Refining a nanobody against FI09246p

The target is FI09246p, a protein from Diptera, possibly just one domain of it: MVVEENCSMHHLERELDLELEIDMAMECAPIGRTIKSALLRAQSEARVIVGLSAAINVLSKSPEGSLFCLMAQPKDGDSATHMHEVLLEAFCYENDIYVIKVDDATKLSRILGQDSVESCCLVQKVWADAPEEQLTKAENQLVDYCEAHWDAPQQPIVQLPAV

The starting nanobody is: QVQLVESGGGLVQAGGSLRLSCAASGFTVSLVLTHWYRQAPGKEREWVAAIFPDDDDTHYADSVKGRFTISRDNAKNTVYLQMNSLKPEDTAVYYCNVRLNSSSGTAETYWGQGTQVTVSA

Structure prediction before any mutation:
């Protein structure tokens, strides 16, 4: 299934990984797969904090150690989660933490191997103030994505892979 | 139960040396990234050094490069910080730190209680 990608349309490549596996539509293609790759690598290194309450707790103590905050859309009618995510997003921007909005908490939870539905996770740096050369290839791609949308009036929502 | 216990701190004159130890229990130290941090009075905690699990790659803050060496003894499940050419500005409480995944898959951060290093002029 080709997911709707809220990625930059600026980079079209003639080489298509999906052409070797399935049909391809876009060269900036699956930023959602890049998110999955970054999350799995960071989780293997014990750098992913799962859950909104846990993320708030970590950030209240040491915001400089965090690189990305991923936020899924809360369920309709869940005003409390929505409010906490709005406040968390503002805090992240004030502390130079990249915010990435994703389409679905269930997909995010599945990637992270969680039994419960979690709407938020935090990807940490290898250590506080770690230099850019310590970022993985996927993390560098996500930084480029975030910076390409920095000035957008509204941040796009990334569609995660279903599996 | 995960525990980290720092030791080896003390009072030393400028130019002296100390070796700090971080004894770990409840996990295998060679399988995780281990850090040293320090916190001087009235200042924020700052990162000092790290040792990686796979290739024993080591990294240092600029302020300590060439003077401090992080190492690991896998048989003793212990990480060390050898501190040479100590300066008064190295005075701080030194902490070791790891992150481990919980059974639920979220990262949890563990700190030791710290060991005081005081460097007199």
């Amino acid at each position: 299934m080709v997911v709707e990608e809220n990625c930059s349309m600026h980079h079209l490549e003639r080489e298509l990984d999906l052409e070797l596996e399935i049909d391809m539509a876009m060269e900036c293609a699956p930023i959602g797969r890049t998110i999955k790759s970054a999350l799995l690598r960071a989780q293997s290194e014990a750098r992913v904090i799962v859950g909104l309450s846990a993320a708030i707790n970590v950030l209240s103590k040491s915001p400089e150690g965090s690189l990305f905050c991923l936020m899924a859309q809360p369920k309709d009618g869940d005003s409390a989660t929505h409010m906490h995510e709005v406040l968390l997003e503002a805090f992240c921007y004030e502390n130079d933490i990249y915010v990435i909005k994703v389409d679905d908490a269930t997909k995010l939870s599945r990637i992270l191997g969680q039994d419960s539905v979690e709407s938020c996770c935090l990807v940490q740096k290898v250590w506080a103030d770690a230099p850019e050369e310590q970022l993985t290839k996927a993390e560098n791609q996500l930084v480029d994505y975030c910076e390409a949308h920095w000035d957008a009036p509204q941040q796009p929502i990334v569609q995660l892979p279903a599996v | 139960q995960v525990q980290l216990v720092e030791s080896g701190g003390g009072l030393v004159q400028a130019g002296g040396s100390l070796r700090l130890s971080c004894a770990a229990s409840g996990f295998t130290v060679s399988l995780v990234l281990t850090h040293w941090y320090r916190q001087a009075p009235g200042k924020e905690r700052e990162w000092v050094a790290a040792i990686f699990p796979d290739d024993d790659d080591t990294h240092y803050a600029d302020s300590v490069k060439g003077r401090f060496t992080i190492s690991r003894d896998n048989a003793k499940n212990t990480v060390y910080l050898q501190m040479n050419s100590l300066k008064p500005e190295d005075t701080a409480v030194y902490y070791c730190n790891v992150r481990l995944n919980s059974s639920s898959g979220t990262a949890e951060t563990y700190w030791g209680q710290g060991t005081q290093v005081t460097v007199s002029a």

Every structure and binding outcome here comes from computational prediction, and nothing has been measured in an assay.

Does L100→Y + N101→F tend to improve or spoil the nanobody's binding? It is predicted to spoil it badly. Both positions lie in the binder's CDR3, with residues numbered sequentially along each chain. In the parent, meaning the best design so far, L100 only grazes the target's A46, while N101 rests against A46 and hydrogen bonds to the backbone of the target's Q43. With both rings in place, the model cannot position the binder with confidence. Phenylalanine cannot make asparagine's side-chain bond, and the extra bulk may crowd the loop, but we cannot blame either swap alone.

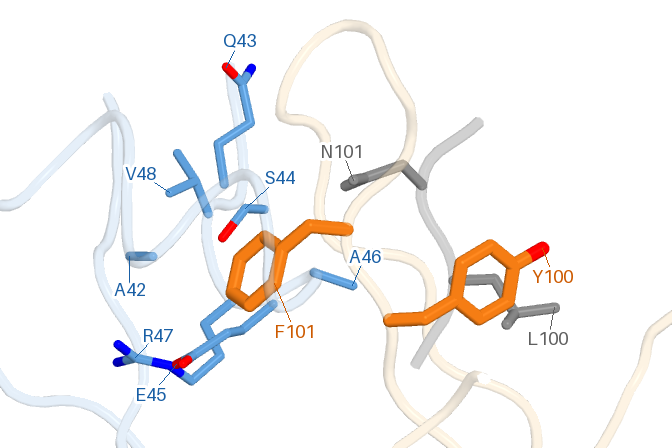
L100→Y + N101→F laid onto the parent's pose near the target's Q43 and A46, with old side chains in gray, new ones in orange and target residues in blue. The close-ups each come from a single predicted structure, whose polar contacts are dashed; the discussion ignores those that don't recur across predictions.

What is the consequence of R99→H? Greatly reduced binding, by prediction. The parent's R99, in CDR3, lies against the target's A46 and hydrogen bonds to the backbone of its K125 and V126. Histidine keeps the A46 contact but loses those bonds, probably because it is too short. The binder shifts, its L33 leaves the target's V126, and its G105 loses a backbone bond to the target's Q43.

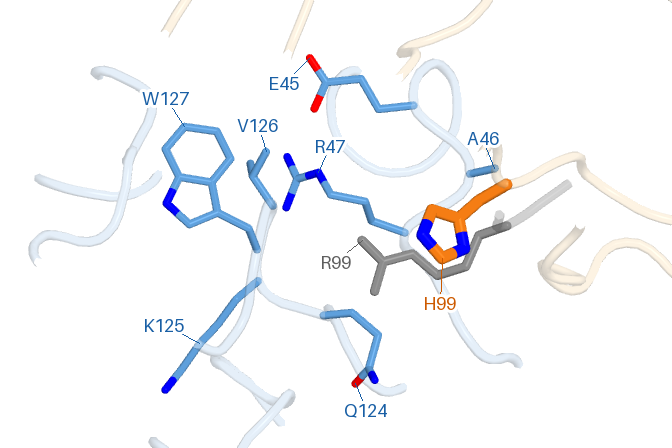
R99→H beside the target's A46, K125 and V126.

Does F52→L + R99→I make this a better binder? No, it is predicted to be about the same, and the parent stays. Yet the candidate sits on the target differently. In CDR2, F52 lay against the target's W127, whereas L52 meets its E45. I99 gives up arginine's contacts and settles against the target's V58, a reasonable partner for a hydrophobic side chain. Since the arrangement has changed, the tie does not show that the original site can do without arginine.

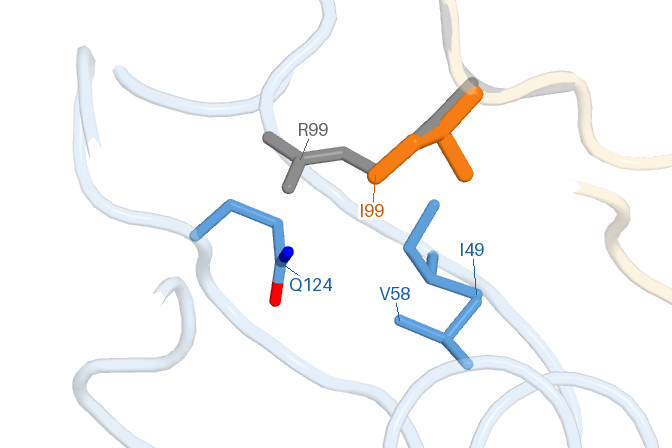
R99→I with the old binder laid onto the new pose, near the target's I49, V58 and Q124.

Is H59→I + R99→Y likely to help binding or harm it? The model expects serious harm and finds no convincing arrangement for the complex. The candidate removes both the CDR2 histidine that lies against the target's W127 and the arginine that bonds to its K125 and V126. Tyrosine is long, but its rigid ring is a poor imitation of arginine's flexible, donor-rich side chain. That may be the trouble, though the swap at 59 could also contribute.

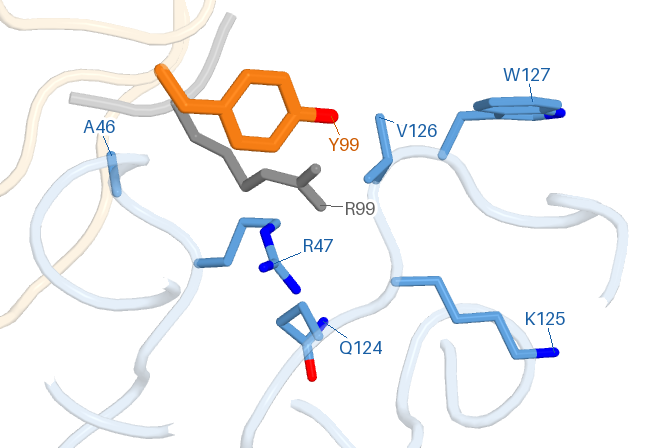
R99→Y among the target's A46, K125, V126 and W127.

How would we sum up L31→D + S104→E? Enhanced binding is predicted, and this candidate becomes the parent. The contacts do not explain the gain. Position 31, in CDR1, has no lasting contact with the target before or after. Position 104, in CDR3, bonds to the target's Q114 through its backbone, which glutamate does just as serine did. The binder's G105 even loses its bond to the target's Q43. Both swaps add negative charge, and one replaces a leucine that was doing no evident work at the interface, but neither can claim the credit alone.

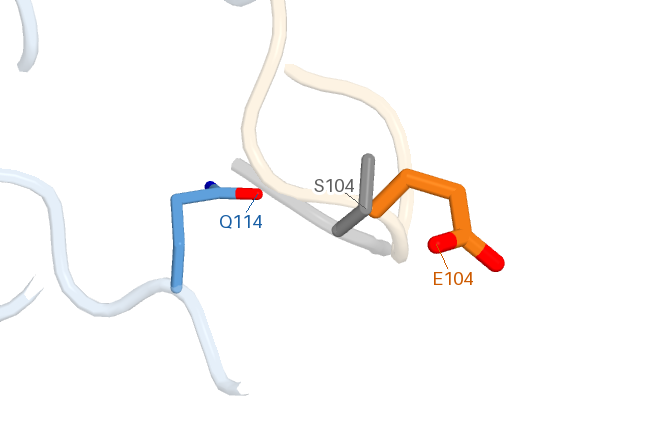
S104→E next to the target's Q114.

Does F52→Y give us a better binder? Yes, according to the prediction, and the tyrosine is carried forward. Where phenylalanine pressed against the target's W127, tyrosine lightly brushes its E45, V126, W127 and Q134. Over in CDR3, the binder's G105 gains a backbone bond to the target's Q114. A ring tipped with a hydroxyl plausibly suits this mix of polar and hydrophobic neighbours, although no hydrogen bond from that hydroxyl appears.

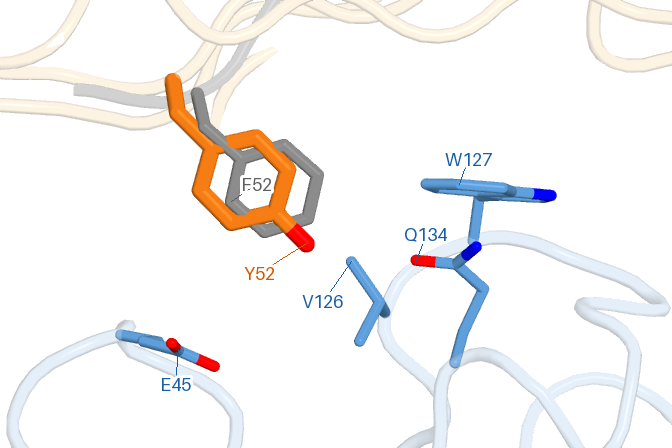
F52→Y among the target's E45, V126, W127 and Q134.

Would A107→D tend to improve binding or spoil it? It spoils it severely in the model, leaving no reliable placement for the binder. The parent's A107, in CDR3, tucks against the target's A46 and R47 and makes a backbone-to-backbone bond with V48, on a target strand. A nearby arginine might seem to invite aspartate. But backbone pairing needs a close approach, and a larger, charged side chain probably cannot fit there without an expensive loss of surrounding water.

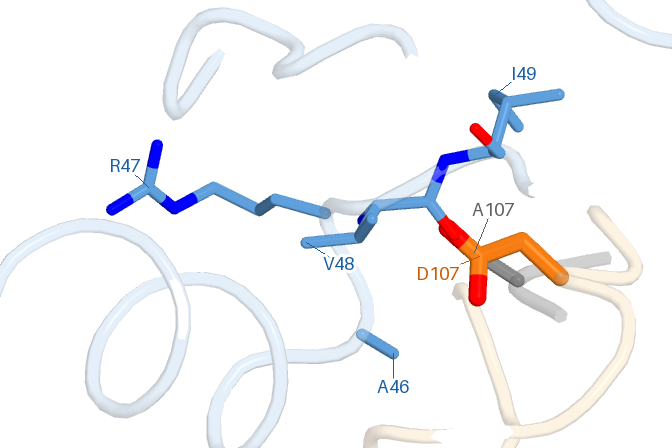
A107→D laid onto the parent's pose, beside the target's A46, R47 and V48.

What does A50→T mean for binding? A predicted enhancement, so it joins the parent. This CDR2 position touches the target's W127 with either side chain, and the changes come elsewhere. The binder's H35 comes off W127, while its L33 gains contact with the target's E45, its H59 bonds to the target's Q134, and its R99 adds a bond to the target's Q124. The slightly larger, branched threonine may reseat the tryptophan enough to bring these partners together.

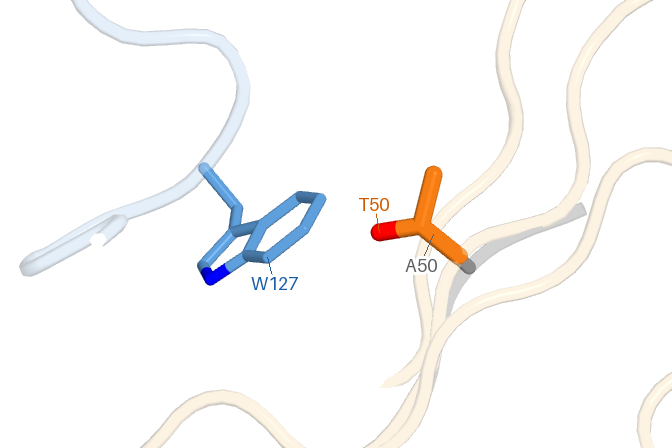
A50→T against the target's W127.

Is the binder better with L33→P? No, it is predicted to be worse. The parent's L33, in CDR1, leans on the target's E45, and proline keeps no consistent contact. The binder's R99 picks up a bond to the target's A46 backbone, but the bonds from R99 to Q124 and from H59 to the target's Q134 both disappear. Proline has less reach and constrains the backbone, either of which could unsettle its neighbours.

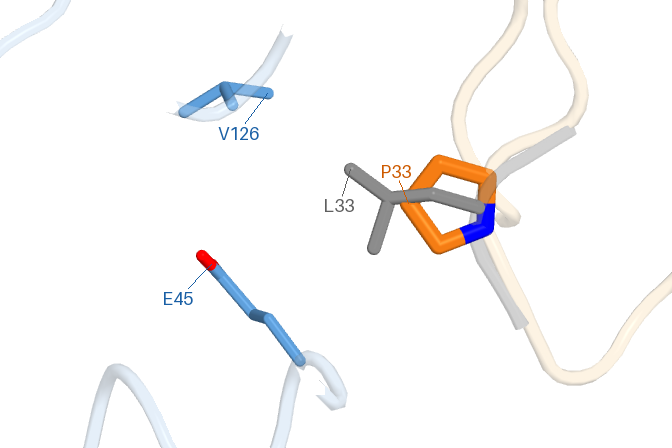
L33→P near the target's E45 and V126.

Should we expect G105→V to improve binding or spoil it? It seems to do neither in the model, so the parent keeps glycine. Valine preserves this CDR3 position's backbone bond to the target's Q114 and adds contact with its Q43. There is evidently room for a side chain, but an extra contact need not bring a gain.

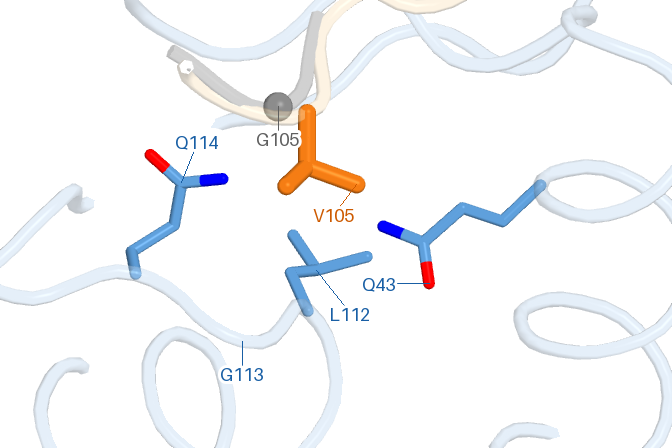
G105→V near the target's Q43 and Q114.

What follows from Y52→G? Reduced binding, as computed. The parent's tyrosine now only skims the target's E45 and V126, and glycine has no persistent contact at all. Even a lightly touching ring appears to be useful, perhaps by covering the edge of the interface or by steadying CDR2, which glycine would make more flexible.

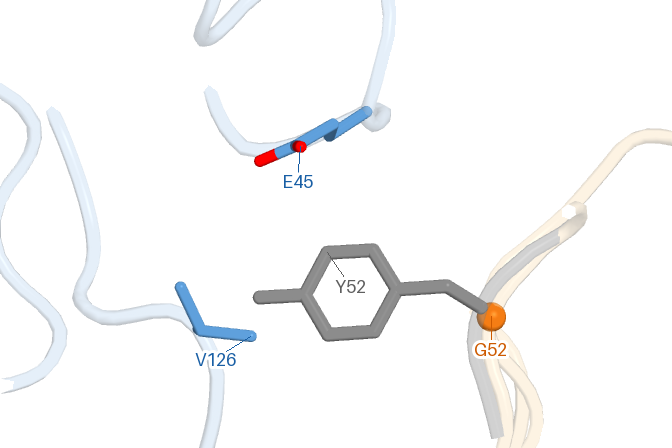
Y52→G beside the target's E45 and V126.

Does T50→G + T106→K make a better binder? No, the prediction is for a far worse one, with no trustworthy bound structure. Glycine removes the side chain that the binder's position 50 sets against the target's W127. In CDR3, the binder's T106 both nestles against the target's V50 and hydrogen bonds to its backbone, a double role suited to threonine's methyl and hydroxyl. Long, charged lysine is unlikely to reproduce it. Either loss could matter, and this candidate cannot separate them.

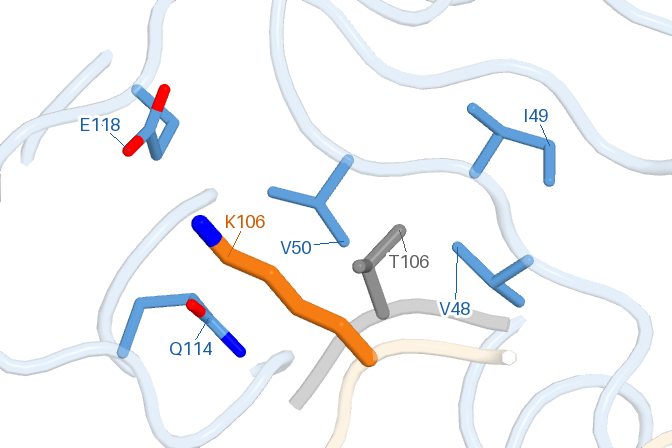
T106→K near the target's V48, I49 and V50.

Does G105→Q lean toward improving binding or spoiling it? Toward neither, by prediction, and the parent is unchanged. The backbone bond at 105 moves from the target's Q114 to its Q43, and the binder's H59 loses its bond to the target's Q134. With glycine, valine and glutamine all faring alike, this position seems to depend little on its side chain.

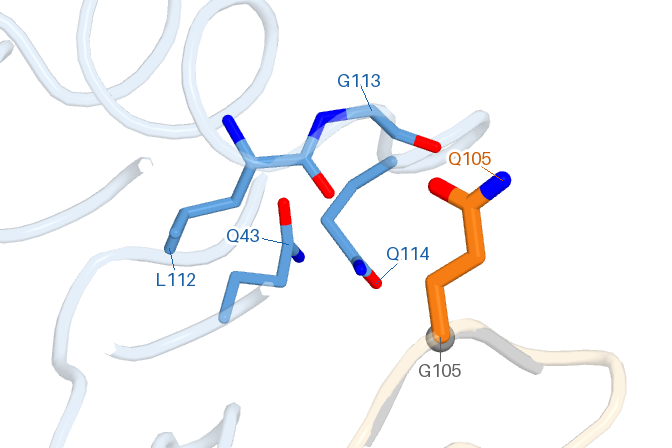
G105→Q near the target's Q43 and Q114.

What is the verdict on L33→W? Binding is predicted to be reduced. Tryptophan keeps leucine's contact with the target's E45 and also reaches its V126, so the contacts alone do not account for the loss. Since proline also falls short here, we might infer that the spot prefers leucine's moderate size and flexibility to a rigid ring.

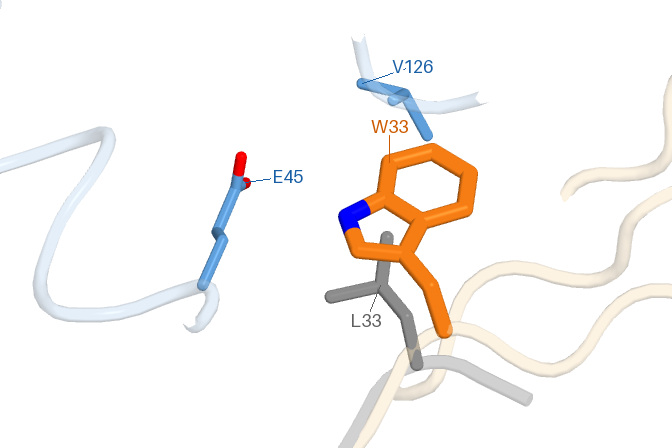
L33→W against the target's E45 and V126.

Does R99→I, on its own, make the binder better? No, it is predicted to be far worse, and the model cannot settle on a complex. The parent's arginine lies along the target's A46 and bonds to its Q124 and to the backbone of K125 and V126. Isoleucine's side chain can make none of those bonds. The earlier tie with I99 came in another parent, together with F52→L and in a different pose. In the present pose, arginine's reach and hydrogen bond donors appear hard to replace.

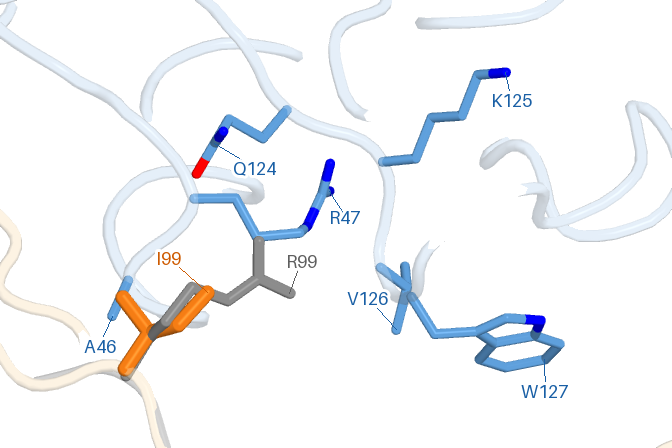
R99→I laid onto the parent's pose, near the target's A46, Q124, K125 and V126.

The best design overall carries L31→D + A50→T + F52→Y + S104→E. It is predicted to bind far better than the starting nanobody, and its interface is modelled with confidence.

Its sequence is: QVQLVESGGGLVQAGGSLRLSCAASGFTVSDVLTHWYRQAPGKEREWVATIYPDDDDTHYADSVKGRFTISRDNAKNTVYLQMNSLKPEDTAVYYCNVRLNSSEGTAETYWGQGTQVTVSA

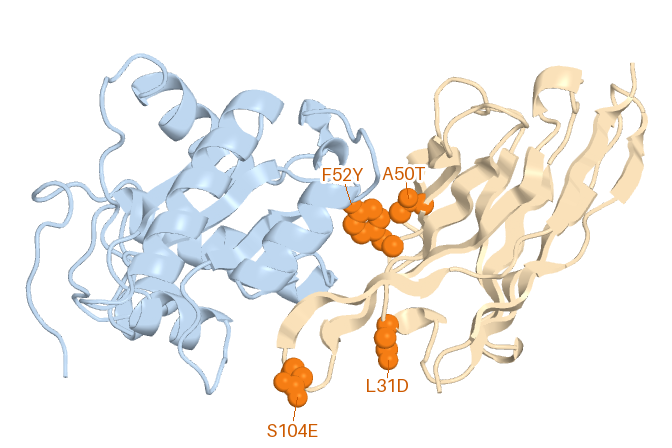
The whole final complex, with the target in pale blue, the binder in pale orange and the side chains that differ from the start as orange spheres.

So what does this target want from a binder? The predictions favor a CDR3 that fits closely against the target's Q43, A46, R47, V48 and V50, much of it through bonds to the target's backbone. On the binder, that means arginine at 99, reaching across to the target's Q124, K125 and V126, and a small, uncharged alanine at 107. The compact polar N101 and T106 also look worth keeping, though each was changed only alongside another swap. The binder's 104 and 105 hold the target's Q114 through their backbones and allow more choice of side chain.

The predictions also favor surrounding the target's W127 with the binder's framework W47, a threonine at 50 and H59, which bonds to the target's Q134 as well. Nearby, the binder's H35 rests on the target's V126 and its Y37 bonds to the backbone of the target's A128, though H35, Y37 and W47 were never varied. At the edge by the target's E45, the model prefers leucine at binder position 33 and tyrosine at 52, and the acidic pair D31 and E104 is favored for reasons the contacts leave open. What the predictions discourage is replacing R99, putting aspartate at 107, placing aromatic rings at 100 and 101 together, using proline or tryptophan at 33, and stripping 52 down to glycine.